# Designing a minibinder for a MarR family regulator

Our target was a MarR family transcriptional regulator from Eubacteriales.

Target sequence: MREGNTVAETPGFELQGLIHYIGRLREASARGVRAALADTPKCRFGMLERLHYAICTYGIDGVIGVSELARAAGKPLPAVSRALRLLEQDGMAERRTDPEDRRKTLVRITPAGQQALRDCEAALNAYFTRVMARLEPAQLERMMEMRNVLVDALEAETAATLRAAKTKEDPDDGKDL

Starting binder sequence: GKEDLVREHAQHFMKDFFGDDVSDEVKEALVEELMEALEKGDRDGQEAVALKMIVLKFAKNPKISPEGSMMAMLRIISRIDLLEEIMN

Co-folded model of the target and the binder:
Amino acid sequence: MREGNTVAETPGFELQGLIHYIGRLREASARGVRAALADTPKCRFGMLERLHYAICTYGIDGVIGVSELARAAGKPLPAVSRALRLLEQDGMAERRTDPEDRRKTLVRITPAGQQALRDCEAALNAYFTRVMARLEPAQLERMMEMRNVLVDALEAETAATLRAAKTKEDPDDGKDL
Amino acid sequence: GKEDLVREHAQHFMKDFFGDDVSDEVKEALVEELMEALEKGDRDGQEAVALKMIVLKFAKNPKISPEGSMMAMLRIISRIDLLEEIMN
């Protein structure tokens, strides 16, 4: 079967197949990620990663207020407080009273927590390196070539779309009748 | 409400993921397509947005390694899963 042959019978069947491929990849990767991180508590890494994301997105100088963390997570404050207590017990996060407002509690990730995040990222990267190593070089080349085929198709369709839009914006081009 | 929070996250993610790789207009279009799929619980629509993001990232970054490609895909999937969780 020739790859990328979309002129056969159904123009969209290759796209639908690629969408389903993403879904299958998600499911297989979820199992692989759990295995690759088996030596760390799965729930705590998820909690720590989400705390890091919230601090980077909504925090200031590496800190975020507990109320803002709860808002950003879309979760009630008691659930967030329980997660933070677990992270503190592991030494990954710490809470402090805001020196400018003693009613506010601020959260930061500790140096040990930052190291745990780096260790988990390295473990995931090492896992995917081992996954890719299971492919023979020719298989890997075909996978990367399929990536290029998708890019070429996107660029061709974009060019066609832009030509059609330009024709509509310049309707008097070539029709002075 | 929760739609405003999810949109806010999606906007931050598109900005962080693409940087200057694509225009703000493209980022906004992707955010709106993702929001529509999330609001409808349209899993195929969410995965279609993921595919578009992956293709655009590869087009603008052709030297990404195979393992880097997998990490980029996981990053997209992970963030869409977070947004779906918040929308619930």

All structures and effects on binding described here were computed predictions, not laboratory measurements.

## 1. P66V

Let's take the starting binder as our reference, meaning the best design so far. P66V replaced a proline in its helix 4 that rested against the target's M132 and L140. Grafting it onto the reference loosened the predicted grip, so proline stayed. The candidate could not be placed reliably on the target, which left the cause open.

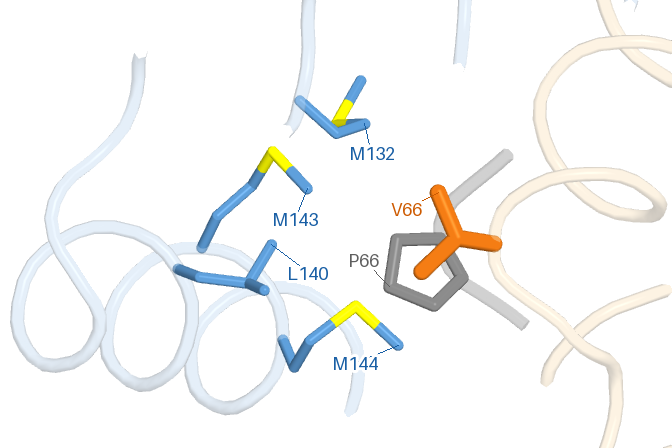
P66V laid onto the earlier design's pose, with the old side chain gray, the new one orange and target residues M132, L140, M143 and M144 blue. Here and below, any dashes link polar atoms that lie close in one sampled model; some don't hold up in repeat predictions, and the text doesn't count them.

## 2. I77F

Further along helix 4, I77F replaced an isoleucine that touched the target's R26. With it in place, the binder was predicted to outbind the reference by a wide margin. The phenylalanine reached target residues I22 and L25 as well as R26, so the larger ring probably covered nonpolar surface that isoleucine had missed. Although binder E85 lost its salt bridge to target K75, this candidate became the reference.

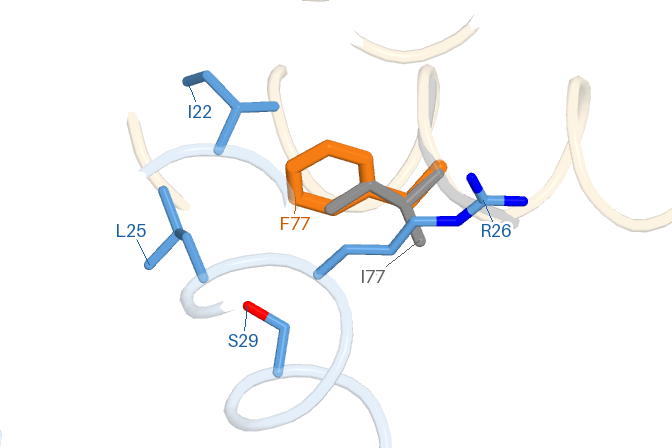
I77F beside target residues I22, L25, R26 and S29.

## 3. L82F

L82F, also in helix 4, replaced a leucine lying against the target's R50 and Y53. In this variant, predicted recognition of the target improved over the reference, and the change was carried forward. The ring kept only R50 as a partner. Aromatic faces can pair favorably with arginine, but the contacts alone did not explain the gain.

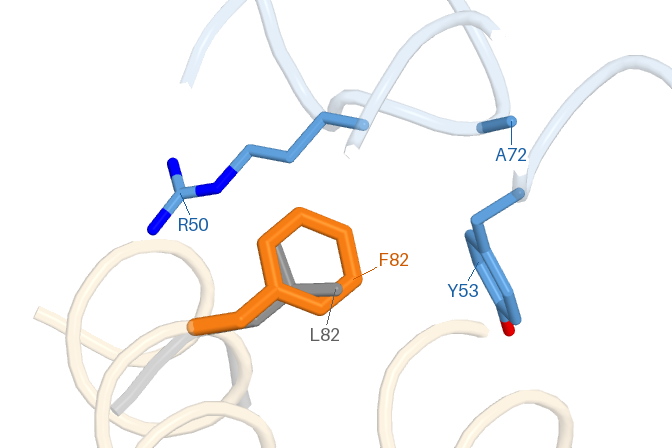
L82F with target residues R50, Y53 and A72.

## 4. Q46D

Now we move to helix 3, where Q46D replaced a glutamine that hydrogen-bonded to the target's R26. Adding it to the reference greatly loosened the modelled grip, and it was dropped. You might have expected aspartate to suit an arginine. Perhaps it was too short, or added charge where the binder was already acidic, but no dependable bound structure emerged to tell us.

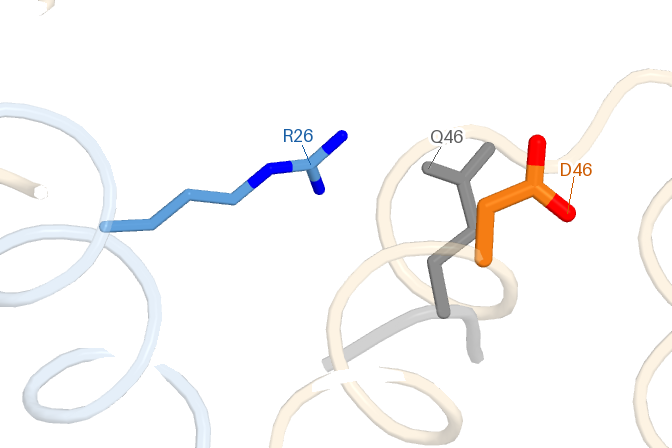
Q46D laid onto the earlier design's pose, near target R26.

## 5. I64L

I64L altered a binder loop residue that only grazed the target's M144 and R147. With leucine in place, the binder was predicted to match the reference, which stood. A backbone hydrogen bond to R147 appeared, while binder V55 lost touch with target L150, so the small shifts may have cancelled.

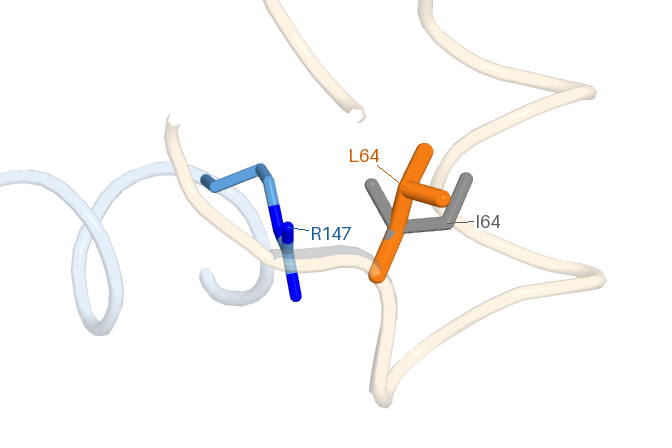
I64L next to target R147.

## 6. D44H and E47S

This candidate paired D44H with E47S in helix 3. D44 had hydrogen-bonded to the target's Q16, while E47 touched target I22 and G23 and formed a salt bridge with R26. Computed recognition in this variant was about equal to the reference's, and neither change was kept.

Histidine preserved the Q16 bond and reached target I19, whereas serine retained only I22. Binder R43 and I86 also lost their packing against target R26 and A73, respectively. The gain may have offset the losses, or these contacts may have mattered little.

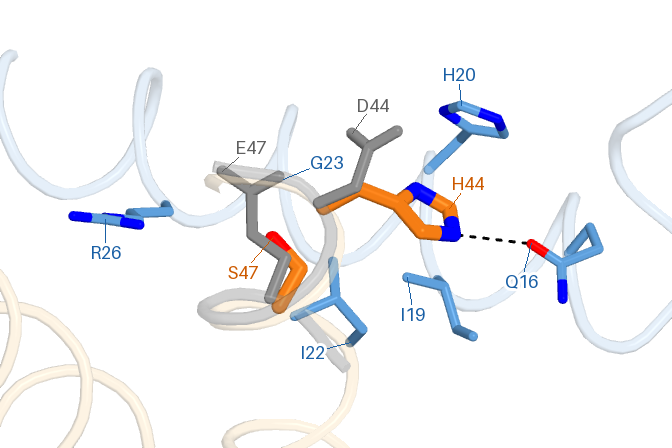
D44H and E47S among target residues Q16, I19, H20, I22, G23 and R26.

## 7. E47N and L74H

Here E47N replaced that same glutamate, with its contacts to target I22, G23 and R26, while L74H replaced a helix 4 leucine touching target V33 and F128. With both in place, the binder was predicted to outbind the reference, and it took over that role.

Asparagine made a hydrogen bond to R26, histidine kept the leucine's partners, and binder R43 stopped packing against R26. A neutral partner may have sufficed for R26, with binder D81 supplying negative charge, but we cannot credit either change alone.

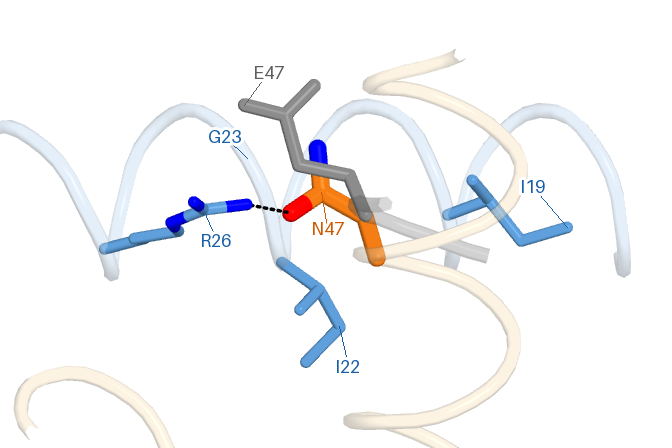
E47N with target residues I19, I22, G23 and R26.

## 8. A48V and L51R

A48V and L51R both fell in helix 3, where A48 met the target's I19 and L51 met its L18 and I22. In this variant, predicted recognition was poorer than in the reference, so the pair was set aside.

Valine still touched I19, now joined by binder D44, but arginine held only L18, and binder P66 lost target M144. Placing a charge against a hydrophobic patch was a plausible cost, though valine's extra bulk could have contributed.

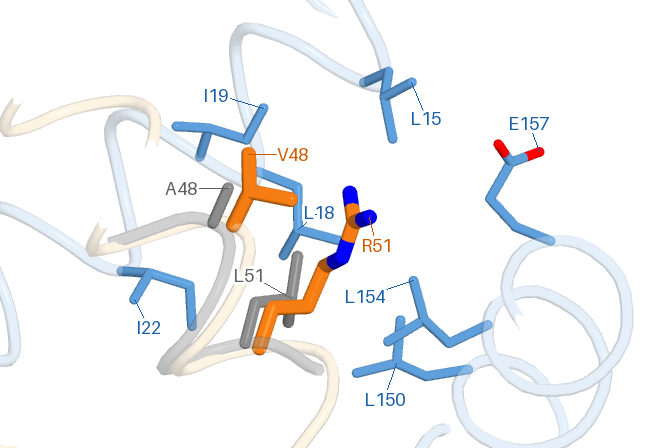
A48V and L51R amid target residues including L18, I19, I22, L150 and L154.

## 9. L5Y and L51V

L5Y replaced a helix 1 leucine nestled against the target's R71 and A72, and L51V shortened the leucine on target L18 and I22. Grafting them onto the reference sharply weakened its predicted grip, and both were discarded.

Valine kept those partners and added target I19, but tyrosine lost A72. Nearby, binder E8 lost its hydrogen bond to target Y58 and its salt bridge to R71, and binder H9 no longer packed against A72. That suggested the bulky tyrosine had unsettled helix 1, although it was never tried alone.

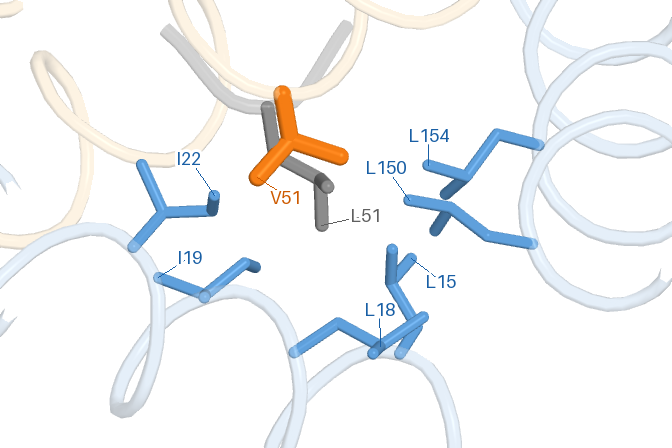
L51V with target residues L15, L18, I19, I22, L150 and L154.

## 10. H9I

H9I replaced a helix 1 histidine that lay against the target's Y53, Y58 and A72, hydrogen-bonding to the tyrosines and to the alanine's backbone. With isoleucine there, the binder was predicted to underperform the reference, so histidine stayed.

Isoleucine merely brushed Y53 and A72, and its side chain's inability to hydrogen-bond was the likely problem. Elsewhere, binder N47 gained contact with target G23, and binder E67 lost target F128.

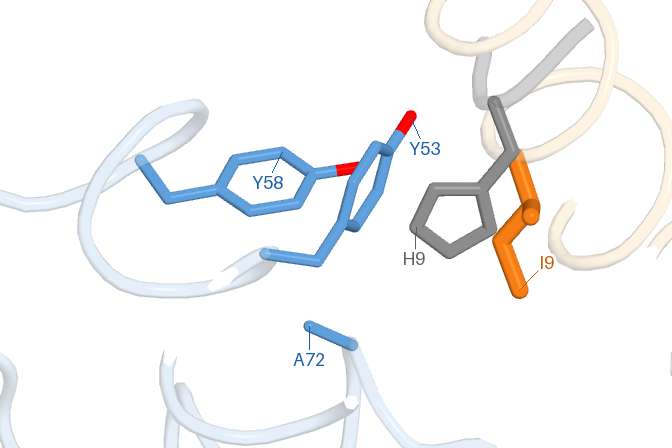
H9I facing target residues Y53, Y58 and A72.

## 11. H12N

One turn along, H12N replaced a histidine touching the target's T57. In this variant, modelled recognition was level with the reference, and the change was not adopted. Asparagine kept T57 and hydrogen-bonded to target Y58. The backbone of binder I64 also bonded to target R147, while binder E67 lost target F128. New hydrogen bonds may have brought little because they replaced bonds to water.

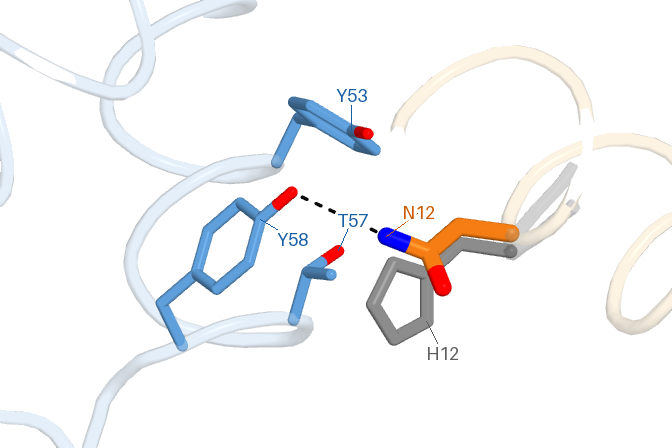
H12N beside target residues Y53, T57 and Y58.

## 12. H12N and I64V

H12N then came with I64V, changing both the histidine on target T57 and the loop isoleucine that skimmed target M144 and R147. Grafting the pair onto the reference left its predicted grip essentially unchanged, and neither was retained.

Asparagine bonded to target Y58 but gave up T57, valine's backbone bonded to R147, and binder N47 reached target G23. Both positions seemed tolerant of modest changes.

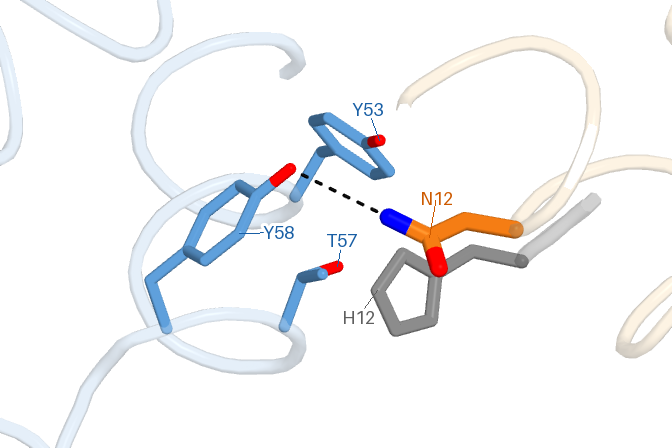
H12N in the paired candidate, with target residues Y53, T57 and Y58.

## 13. P66A

P66A took us back to the helix 4 proline, which by now contacted the target's M132, L140 and M144. With alanine in place, the binder was expected to match the reference, so proline remained. Alanine touched only M132, while binder N47 picked up target G23. Valine's earlier setback might therefore have reflected its branched shape more than the loss of proline, though the reference differed then.

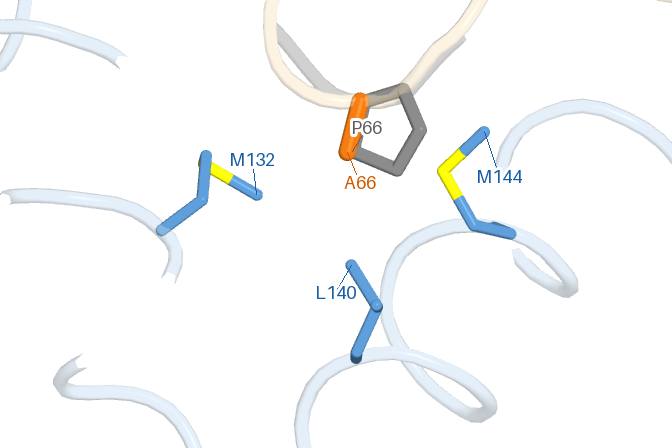
P66A against target residues M132, L140 and M144.

## 14. S69N

S69N replaced a helix 4 serine that hydrogen-bonded to the target's R147. In this variant, predicted recognition was on a par with the reference, which was retained. Asparagine lost the bond and made only glancing contact with target M144 and R147, suggesting that the bond had contributed little.

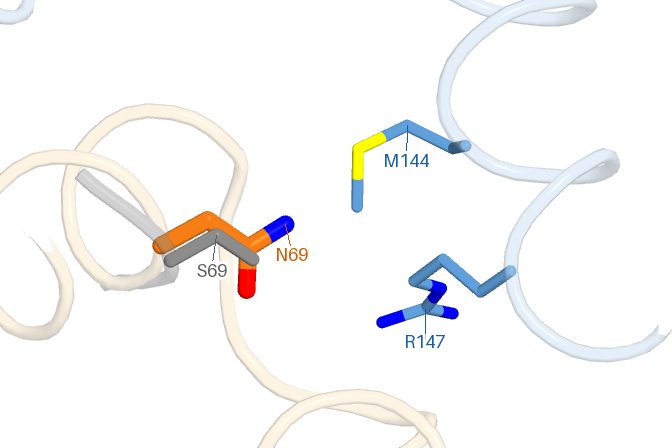
S69N near target residues M144 and R147.

## 15. L5S and L51N

L5S and L51N put polar residues in place of the helix 1 leucine on target R71 and A72 and the helix 3 leucine on target L18 and I22. Bringing them into the reference loosened its computed grip, and they were dropped.

Serine traded its packing for a hydrogen bond to the R71 backbone, asparagine stayed against L18 and I22, and binder E67 lost target F128. Poorer hydrophobic burial at either site, or both, was the likely cost.

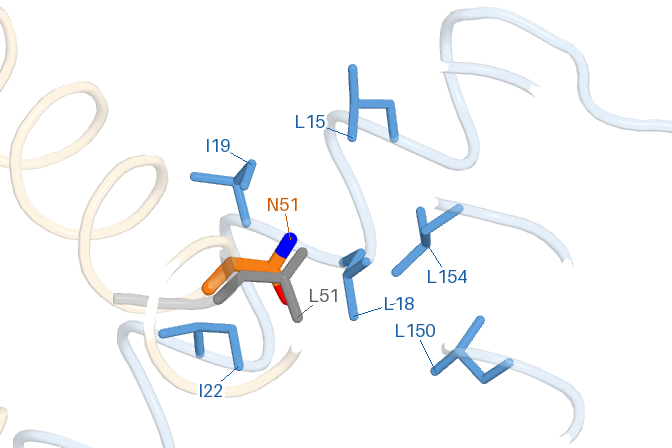
L51N among target residues L15, L18, I19, I22, L150 and L154.

## What this target wants from a binder

Candidate 7 was the best overall, carrying E47N, L74H, I77F and L82F, and its predicted binding ranked far above the starting binder's.

Final binder sequence: GKEDLVREHAQHFMKDFFGDDVSDEVKEALVEELMEALEKGDRDGQNAVALKMIVLKFAKNPKISPEGSMMAMHRIFSRIDFLEEIMN

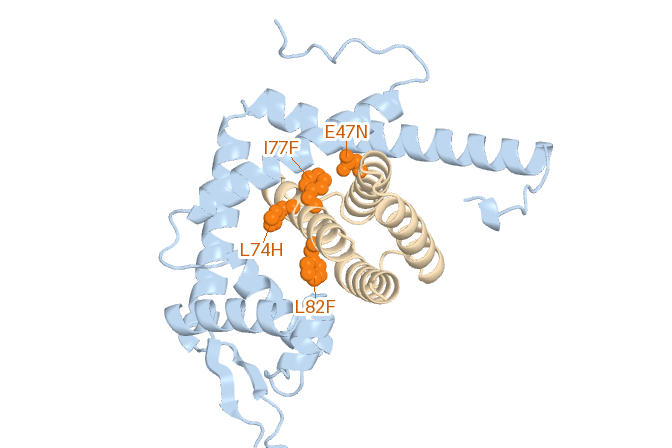
The whole final complex, with the target pale blue, the binder pale orange and side chains that differ from the start as orange spheres.

So what did the predictions favor? Above all, they favored phenylalanine at binder position 77, against the target's I22, L25 and R26, followed by another at 82, against R50. Around target R26, the preferred binder offered amides at 46 and 47 and acids at 81 and 84, though N47 earned its place only together with H74.

They also favored keeping the binder's hydrogen-bonding H9 beside target Y53 and Y58. On the evidence of paired changes, leucine suited position 5, against target R71 and A72, and position 51, against target L18 and I22. Binder V55, M70 and M71 covered further hydrophobic surface but were never varied, while positions 12, 64 and 69 tolerated modest changes without gain.

The choices to avoid, by these predictions, were aspartate at 46, isoleucine at 9, valine at 66, and combinations that gave up the leucines at 5 or 51.